# Designing a minibinder for a bacterial Dabb family protein

How does a binder grip a surface made largely of alanine? The target is a bacterial Dabb family protein, and the site lies along an alanine-rich helix, bordered by a few larger nonpolar side chains and some charged ones. An alanine side chain is only a methyl group, so it offers little area to bury and no partner for a hydrogen bond.

Target sequence: MFVHIFAFKWNDGATAAHIAAAKAAVVAFKDTCPGLVDVFIGENVSANSPGYTTSAAMLFTDRAAYDAYVVHPDHQALLGWLVPLIDPLEIDFEA

Starting design, a helical minibinder of 90 residues: SRELFEKALRAIEAAATAVDSVQAALDISEAVEELFQNLEDPEEAEEYKEELQEAVEGLRGSGRLESATEVLKEAVREEYEAALERIRSQ

Here is the predicted structure of the unmutated complex.
Amino acid sequence: MFVHIFAFKWNDGATAAHIAAAKAAVVAFKDTCPGLVDVFIGENVSANSPGYTTSAAMLFTDRAAYDAYVVHPDHQALLGWLVPLIDPLEIDFEA
Amino acid sequence: SRELFEKALRAIEAAATAVDSVQAALDISEAVEELFQNLEDPEEAEEYKEELQEAVEGLRGSGRLESATEVLKEAVREEYEAALERIRSQ
């Protein structure tokens, strides 16, 4: 199992529509990315990570499935508008 | 307004056959936000929320946004609730 965890701080240009669209796009990867076992995305309620208001975990069968996701056209499409709107934190590990 | 509602409805309907599901999700989210930010009648807002959530439920089985159906229904509900709060504060 390869685990990809991330959280976002949203920059001033981000709207509620951007946040909703990002959550929808990330969940929709279950429909299009082979080897993506499960996806969890929601509001971060931890007092120990202030400012990272959106958080997610993506569970891949193996590292190769994660590597395919990284270059997947849908992932590239999301990053095209998402990256300027966020300050991300990522945690990736083999489980 | 009725025009903004029809725009949001068309974005949802187009998503069922969209090649680019990421752009489809963005188009829906922006159209829904624009609609609810311009509504002034709570009864009209409730009717549009219900109709849009039914349209979003129709994406179940689409293959590219099927897993996102509940996220998009929640987005509609959140915009509706923000509209009610704005209207009450006026």

All structures and outcomes here come from computational prediction and assessment of the interface, not from measurement.

In the starting model, the binder's second helix presents Val22, Leu26, Ser29 and Glu33 to the target. Its fourth helix contributes Glu66, Ser67, Ala68, Val71 and Leu72, and the loop before that helix supplies Arg64. Each round makes one swap in the binder and compares the result with the parent sequence, meaning the best design up to that point.

Round 1. For the binder carrying isoleucine in place of Val56, predicted association with the target is on par with the parent sequence, which stays. This position lies in the third helix, and neither side chain keeps any contact with the target. The added carbon presumably has no way to influence the interface.

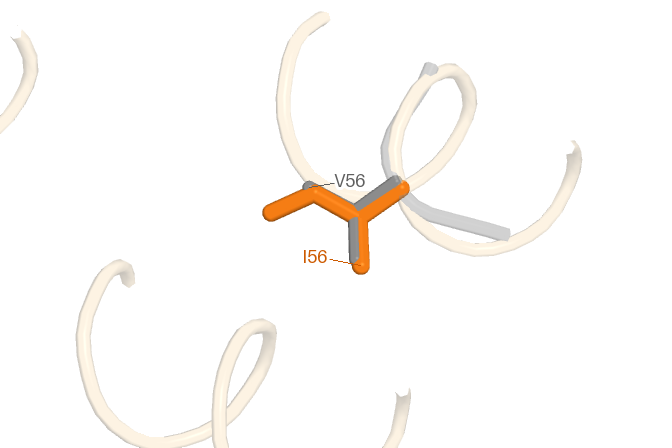
Isoleucine in place of binder Val56, with the old side chain gray and the new one orange; target residues, blue in the close-ups, are too distant to appear here. Here and below, any dashes link polar atoms that lie close in one sampled model; the text goes by what most predictions agree on, which may be fewer bonds.

Round 2. Glutamine in place of Leu65 is predicted to harm binding and is dropped. This loop leucine grazes the target's Ala28 and Asp31, whereas glutamine grazes only Asp31. Elsewhere, binder Glu33 loses its hydrogen bond to the backbone of target Ala17. A polar amide may suit the spot beside an alanine less well than a hydrocarbon does, and the distant change suggests a small shift in how the binder sits.

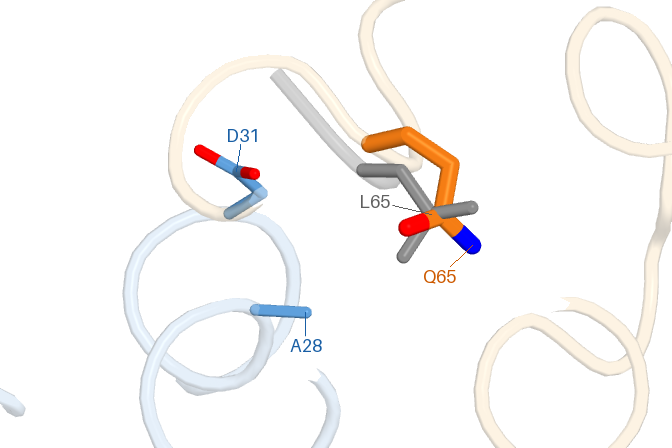
Glutamine in place of binder Leu65, beside target Ala28 and Asp31.

Round 3. Our model estimates that valine in place of Ser67 greatly diminishes binding, so serine stays. Near the start of the fourth helix, Ser67 rests against target Val27 and hydrogen-bonds to target Asp31 through both backbone and side chain. The variant cannot be placed on the target with confidence, leaving its contacts unknown. A likely explanation is that valine removes the hydroxyl that pairs with the aspartate and adds branched bulk where the chains come close.

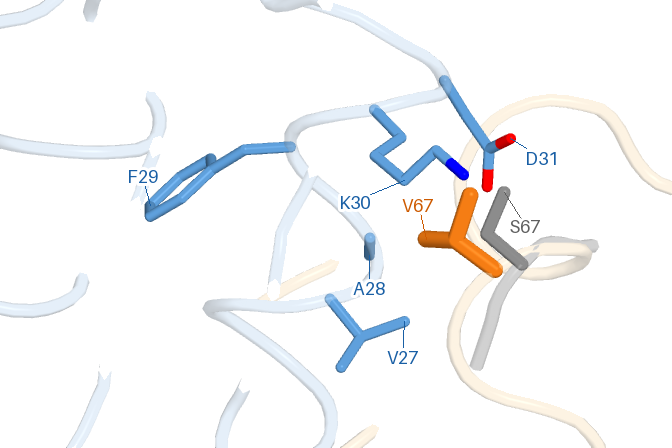
Valine in place of binder Ser67, overlaid on the parent's pose, with target residues Val27 through Asp31.

Round 4. Threonine in place of Glu33 moves predicted binding essentially nowhere, and the parent sequence stands. From the second helix, the glutamate lies against target Ala17 and hydrogen-bonds to its backbone. The shorter threonine only brushes target Ala16 and Ala17. That hydrogen bond appears dispensable, perhaps because water can satisfy the same groups at the edge of an interface.

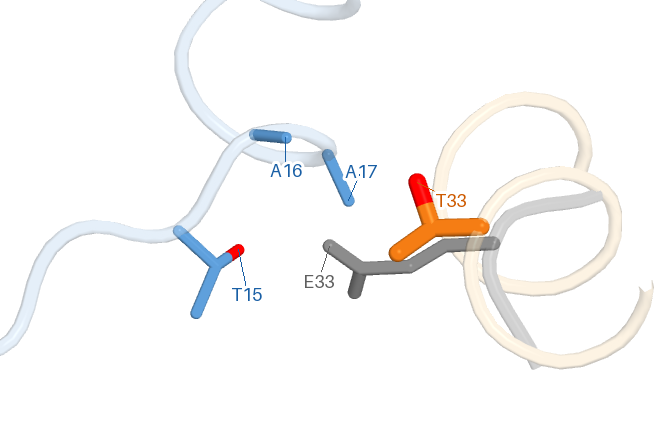
Threonine in place of binder Glu33, with target Thr15, Ala16 and Ala17.

Round 5. With proline in place of Glu33, the modelled hold on the target is far looser than that of the parent sequence, and the swap is discarded. Proline keeps none of the glutamate's contacts with target Ala17, but threonine gives up most of them without penalty. The likelier cause is the binder's own backbone: proline lacks the amide hydrogen that helical hydrogen bonding requires, and may distort the second helix.

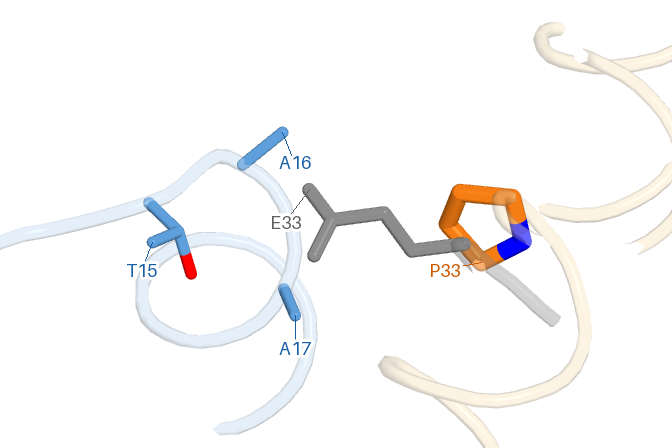
Proline in place of binder Glu33, with target Thr15, Ala16 and Ala17.

Round 6. With methionine in place of Leu65, computed association matches that of the parent sequence, so leucine remains. Methionine makes the same glancing contacts with target Ala28 and Asp31. Taken with the glutamine result, this suggests that the loop position prefers a nonpolar side chain but allows some freedom of shape.

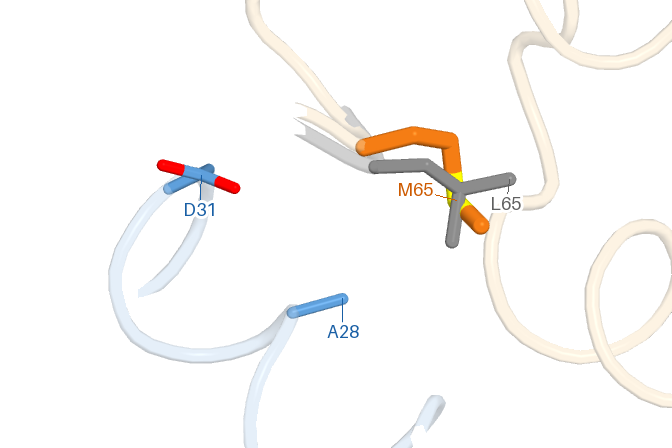
Methionine in place of binder Leu65, beside target Ala28 and Asp31.

Round 7. For predicted binding, asparagine in place of Asp20 is inconsequential, and it is not carried forward. This loop aspartate lightly touches target Ala77, while asparagine skims both Ala77 and Asp74. Removing a negative charge near a target aspartate might seem useful, but these contacts are probably too marginal to matter.

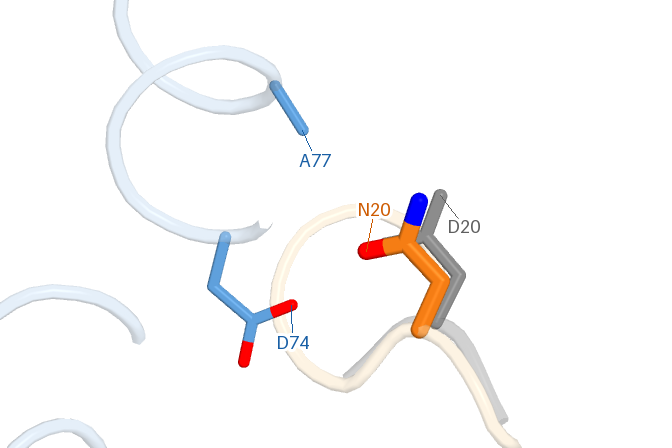
Asparagine in place of binder Asp20, near target Asp74 and Ala77.

Round 8. Our model estimates that aspartate in place of Leu26 sharply weakens binding, and the swap is rejected. This second-helix leucine nestles against target Ala21 and Trp81, covering a methyl group and part of an aromatic ring. No reliable arrangement of the complex emerges for the variant. Burying a carboxylate on such a patch would mean stripping away its water with nothing in return, a plausible reason for the loss.

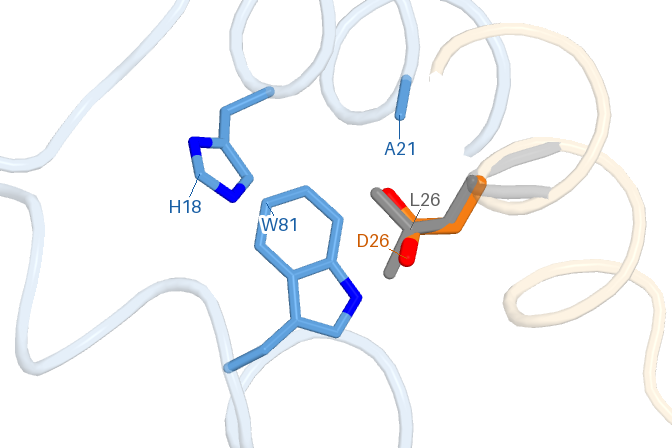
Aspartate in place of binder Leu26, overlaid on the parent's pose, with target His18, Ala21 and Trp81.

Round 9. Aspartate in place of Glu30 pushes predicted binding steeply downward, so glutamate is kept. Glu30, in the second helix, only grazes target Ala17 and His18, and aspartate retains just the touch on Ala17. These faint contacts do not explain so large an effect. Aspartate's shorter reach and lower tendency to form helices may contribute, even though the charge is unchanged.

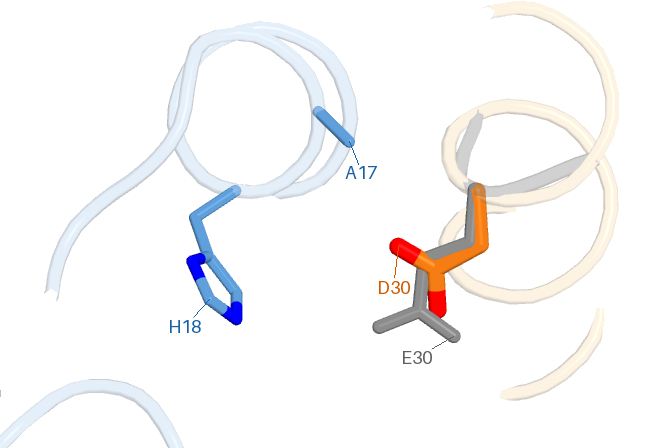
Aspartate in place of binder Glu30, near target Ala17 and His18.

Round 10. Judged against the parent sequence, the variant with glutamine in place of Leu26 has a much looser predicted hold, and it is set aside. Glutamine still lies against target Trp81 but loses leucine's contact with Ala21, and binder Val22 comes away from target Ala25. Since a neutral amide and a charged aspartate both fare badly, the position seems to need nonpolar bulk.

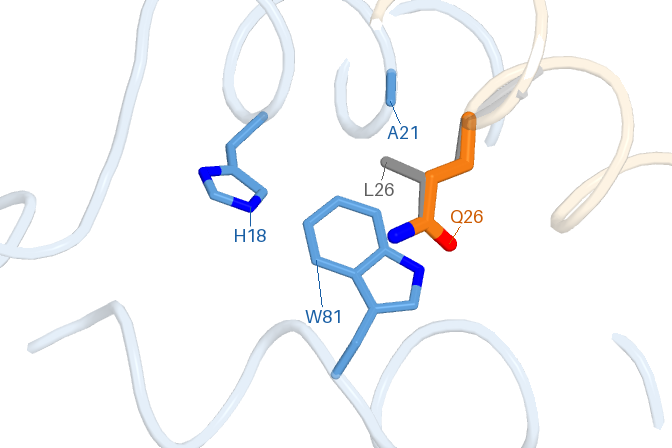
Glutamine in place of binder Leu26, with target His18, Ala21 and Trp81.

Round 11. For the binder carrying tryptophan in place of Ala25, modelled association is level with the parent sequence, which is retained. This second-helix alanine scarcely reaches target Ala21 and Ala24, whereas tryptophan spreads across the target's Ala21, Ala24, Ala25 and Ala28. Binder Leu26 also gains contact with target His18. However, binder Ser29 parts from target Ala21, and binder Glu33 loses its hydrogen bond to target Ala17. The cost of accommodating the rigid ring may cancel the value of the surface it covers.

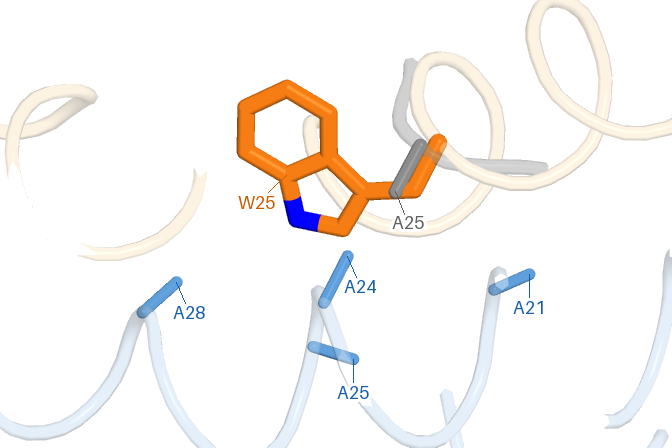
Tryptophan in place of binder Ala25, facing target Ala21, Ala24, Ala25 and Ala28.

Round 12. Alanine in place of Leu72 is predicted to be very harmful to binding, so leucine stays. Leu72 extends from the fourth helix to meet target Ala24, and with alanine there the model finds no dependable placement for the binder. Because the target's methyl group projects so little, the binder probably has to supply the reach. The leucine may also brace the binder's own helices.

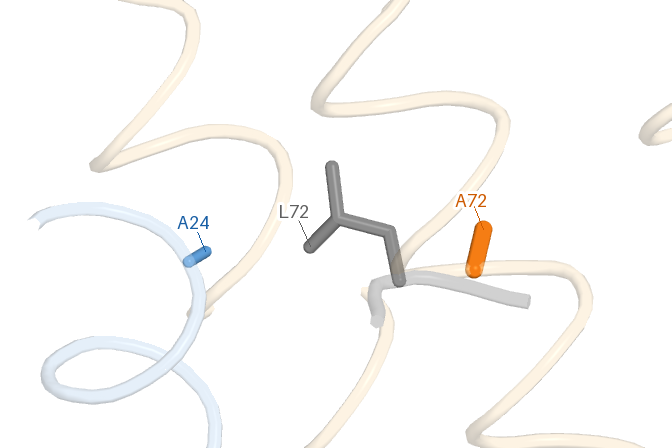
Alanine in place of binder Leu72, opposite target Ala24.

Round 13. Our model estimates that alanine in place of Ser29 boosts binding, and this variant becomes the parent sequence. Both side chains sit against target Ala17 and Ala21, so the contacts alone do not account for the gain. Chemistry suggests two reasons: alanine avoids burying a hydroxyl against methyl groups, and its strong helical preference may steady the second helix.

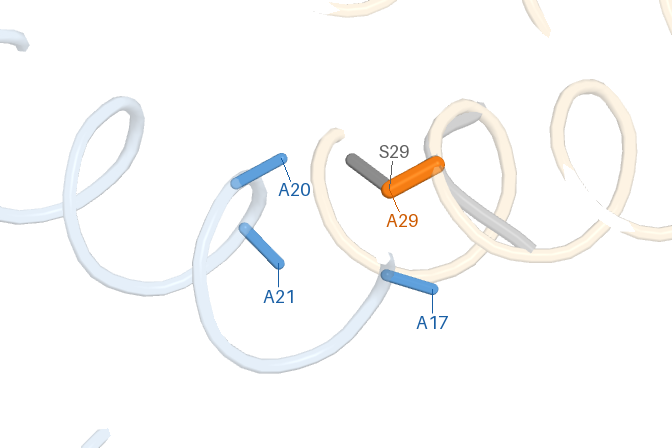
Alanine in place of binder Ser29, with target Ala17, Ala20 and Ala21.

Round 14. Alanine in place of Arg64 pushes computed binding neither up nor down, so the parent sequence, now carrying Ala29, is unchanged. The loop arginine forms a salt bridge with target Asp74. Alanine gives this up and merely brushes target Ala28, Asp31 and Thr32. The bridge seems to add little, as often happens when attraction between charges is offset by the cost of shedding water and immobilizing a long side chain.

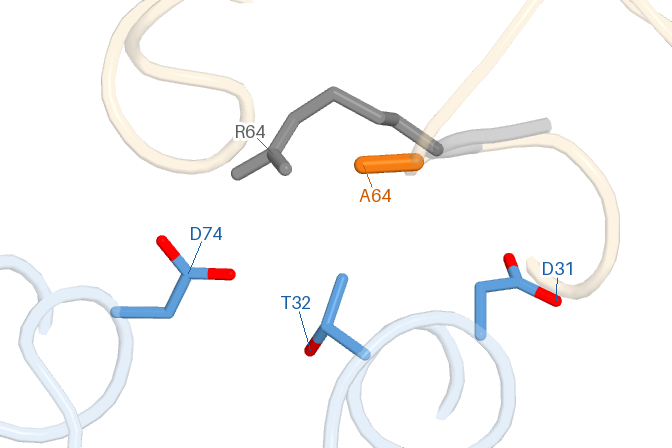
Alanine in place of binder Arg64, with target Asp31, Thr32 and Asp74.

Round 15. With lysine in place of Glu33, the predicted hold is looser than that of the parent sequence, and glutamate stays. In this parent, Glu33 hydrogen-bonds to the backbone of target Ala16 and Ala17. Lysine still leans on Ala17 but loses those bonds, while binder Val22 gains contact with target Trp81. Since threonine is tolerated in the earlier parent, charge is a likelier cause than the missing bonds. These target alanines begin a helix, where exposed backbone amides create a partly positive environment that may disfavor lysine.

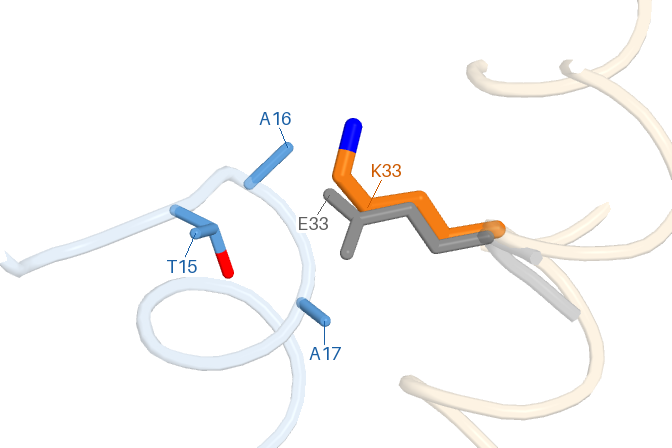
Lysine in place of binder Glu33, with target Thr15, Ala16 and Ala17.

Round 16. For the binder carrying methionine in place of Ala25, predicted association is favored over the parent sequence, and the swap is kept. Where alanine only skims target Ala21 and Ala24, methionine lies along the target's Ala24, Ala25 and Ala28. Binder Val22 gains contact with target Trp81, binder Leu26 with target His18, and binder Ala68 with target Ala28, although binder Ala29 parts from target Ala21. A flexible, unbranched side chain may fill this space more comfortably than tryptophan does. The comparison is imperfect, because the two parents differ at position 29.

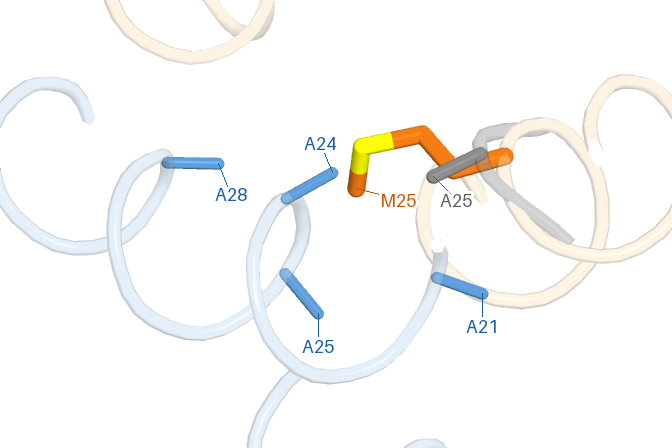
Methionine in place of binder Ala25, facing target Ala21, Ala24, Ala25 and Ala28.

The best design overall carries alanine in place of Ser29 and methionine in place of Ala25. It is predicted to bind far better than the starting design, and its interface is modelled with confidence.

Final sequence: SRELFEKALRAIEAAATAVDSVQAMLDIAEAVEELFQNLEDPEEAEEYKEELQEAVEGLRGSGRLESATEVLKEAVREEYEAALERIRSQ

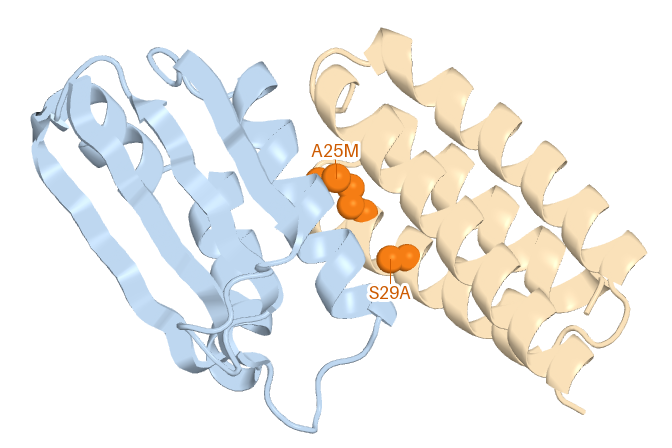
The whole final complex, with the target pale blue, the binder pale orange, and the changed side chains, Met25 and Ala29, as orange spheres.

Against this target, the predictions favor a binder that supplies the nonpolar bulk the alanine-rich surface lacks. On the binder's second helix, that means a flexible methionine at position 25, a leucine at 26 facing target Ala21 and Trp81, and a small, nonpolar alanine at 29. On the fourth helix, they favor the reach of Leu72 toward target Ala24, along with a small hydrogen-bonding side chain, Ser67, facing target Asp31. Binder Val22, Glu66, Ala68 and Val71 also line the modelled interface, though no swap tests them.

At the binder's edges, the predictions allow more freedom: position 65 accepts leucine or methionine, position 33 accepts glutamate or threonine, and the Arg64 salt bridge is optional. Glu30 is best kept despite its modest contacts. The changes they disfavor in the binder are polar side chains at 26 or 65, valine at 67, shortening at 30 or 72, and proline or lysine at 33.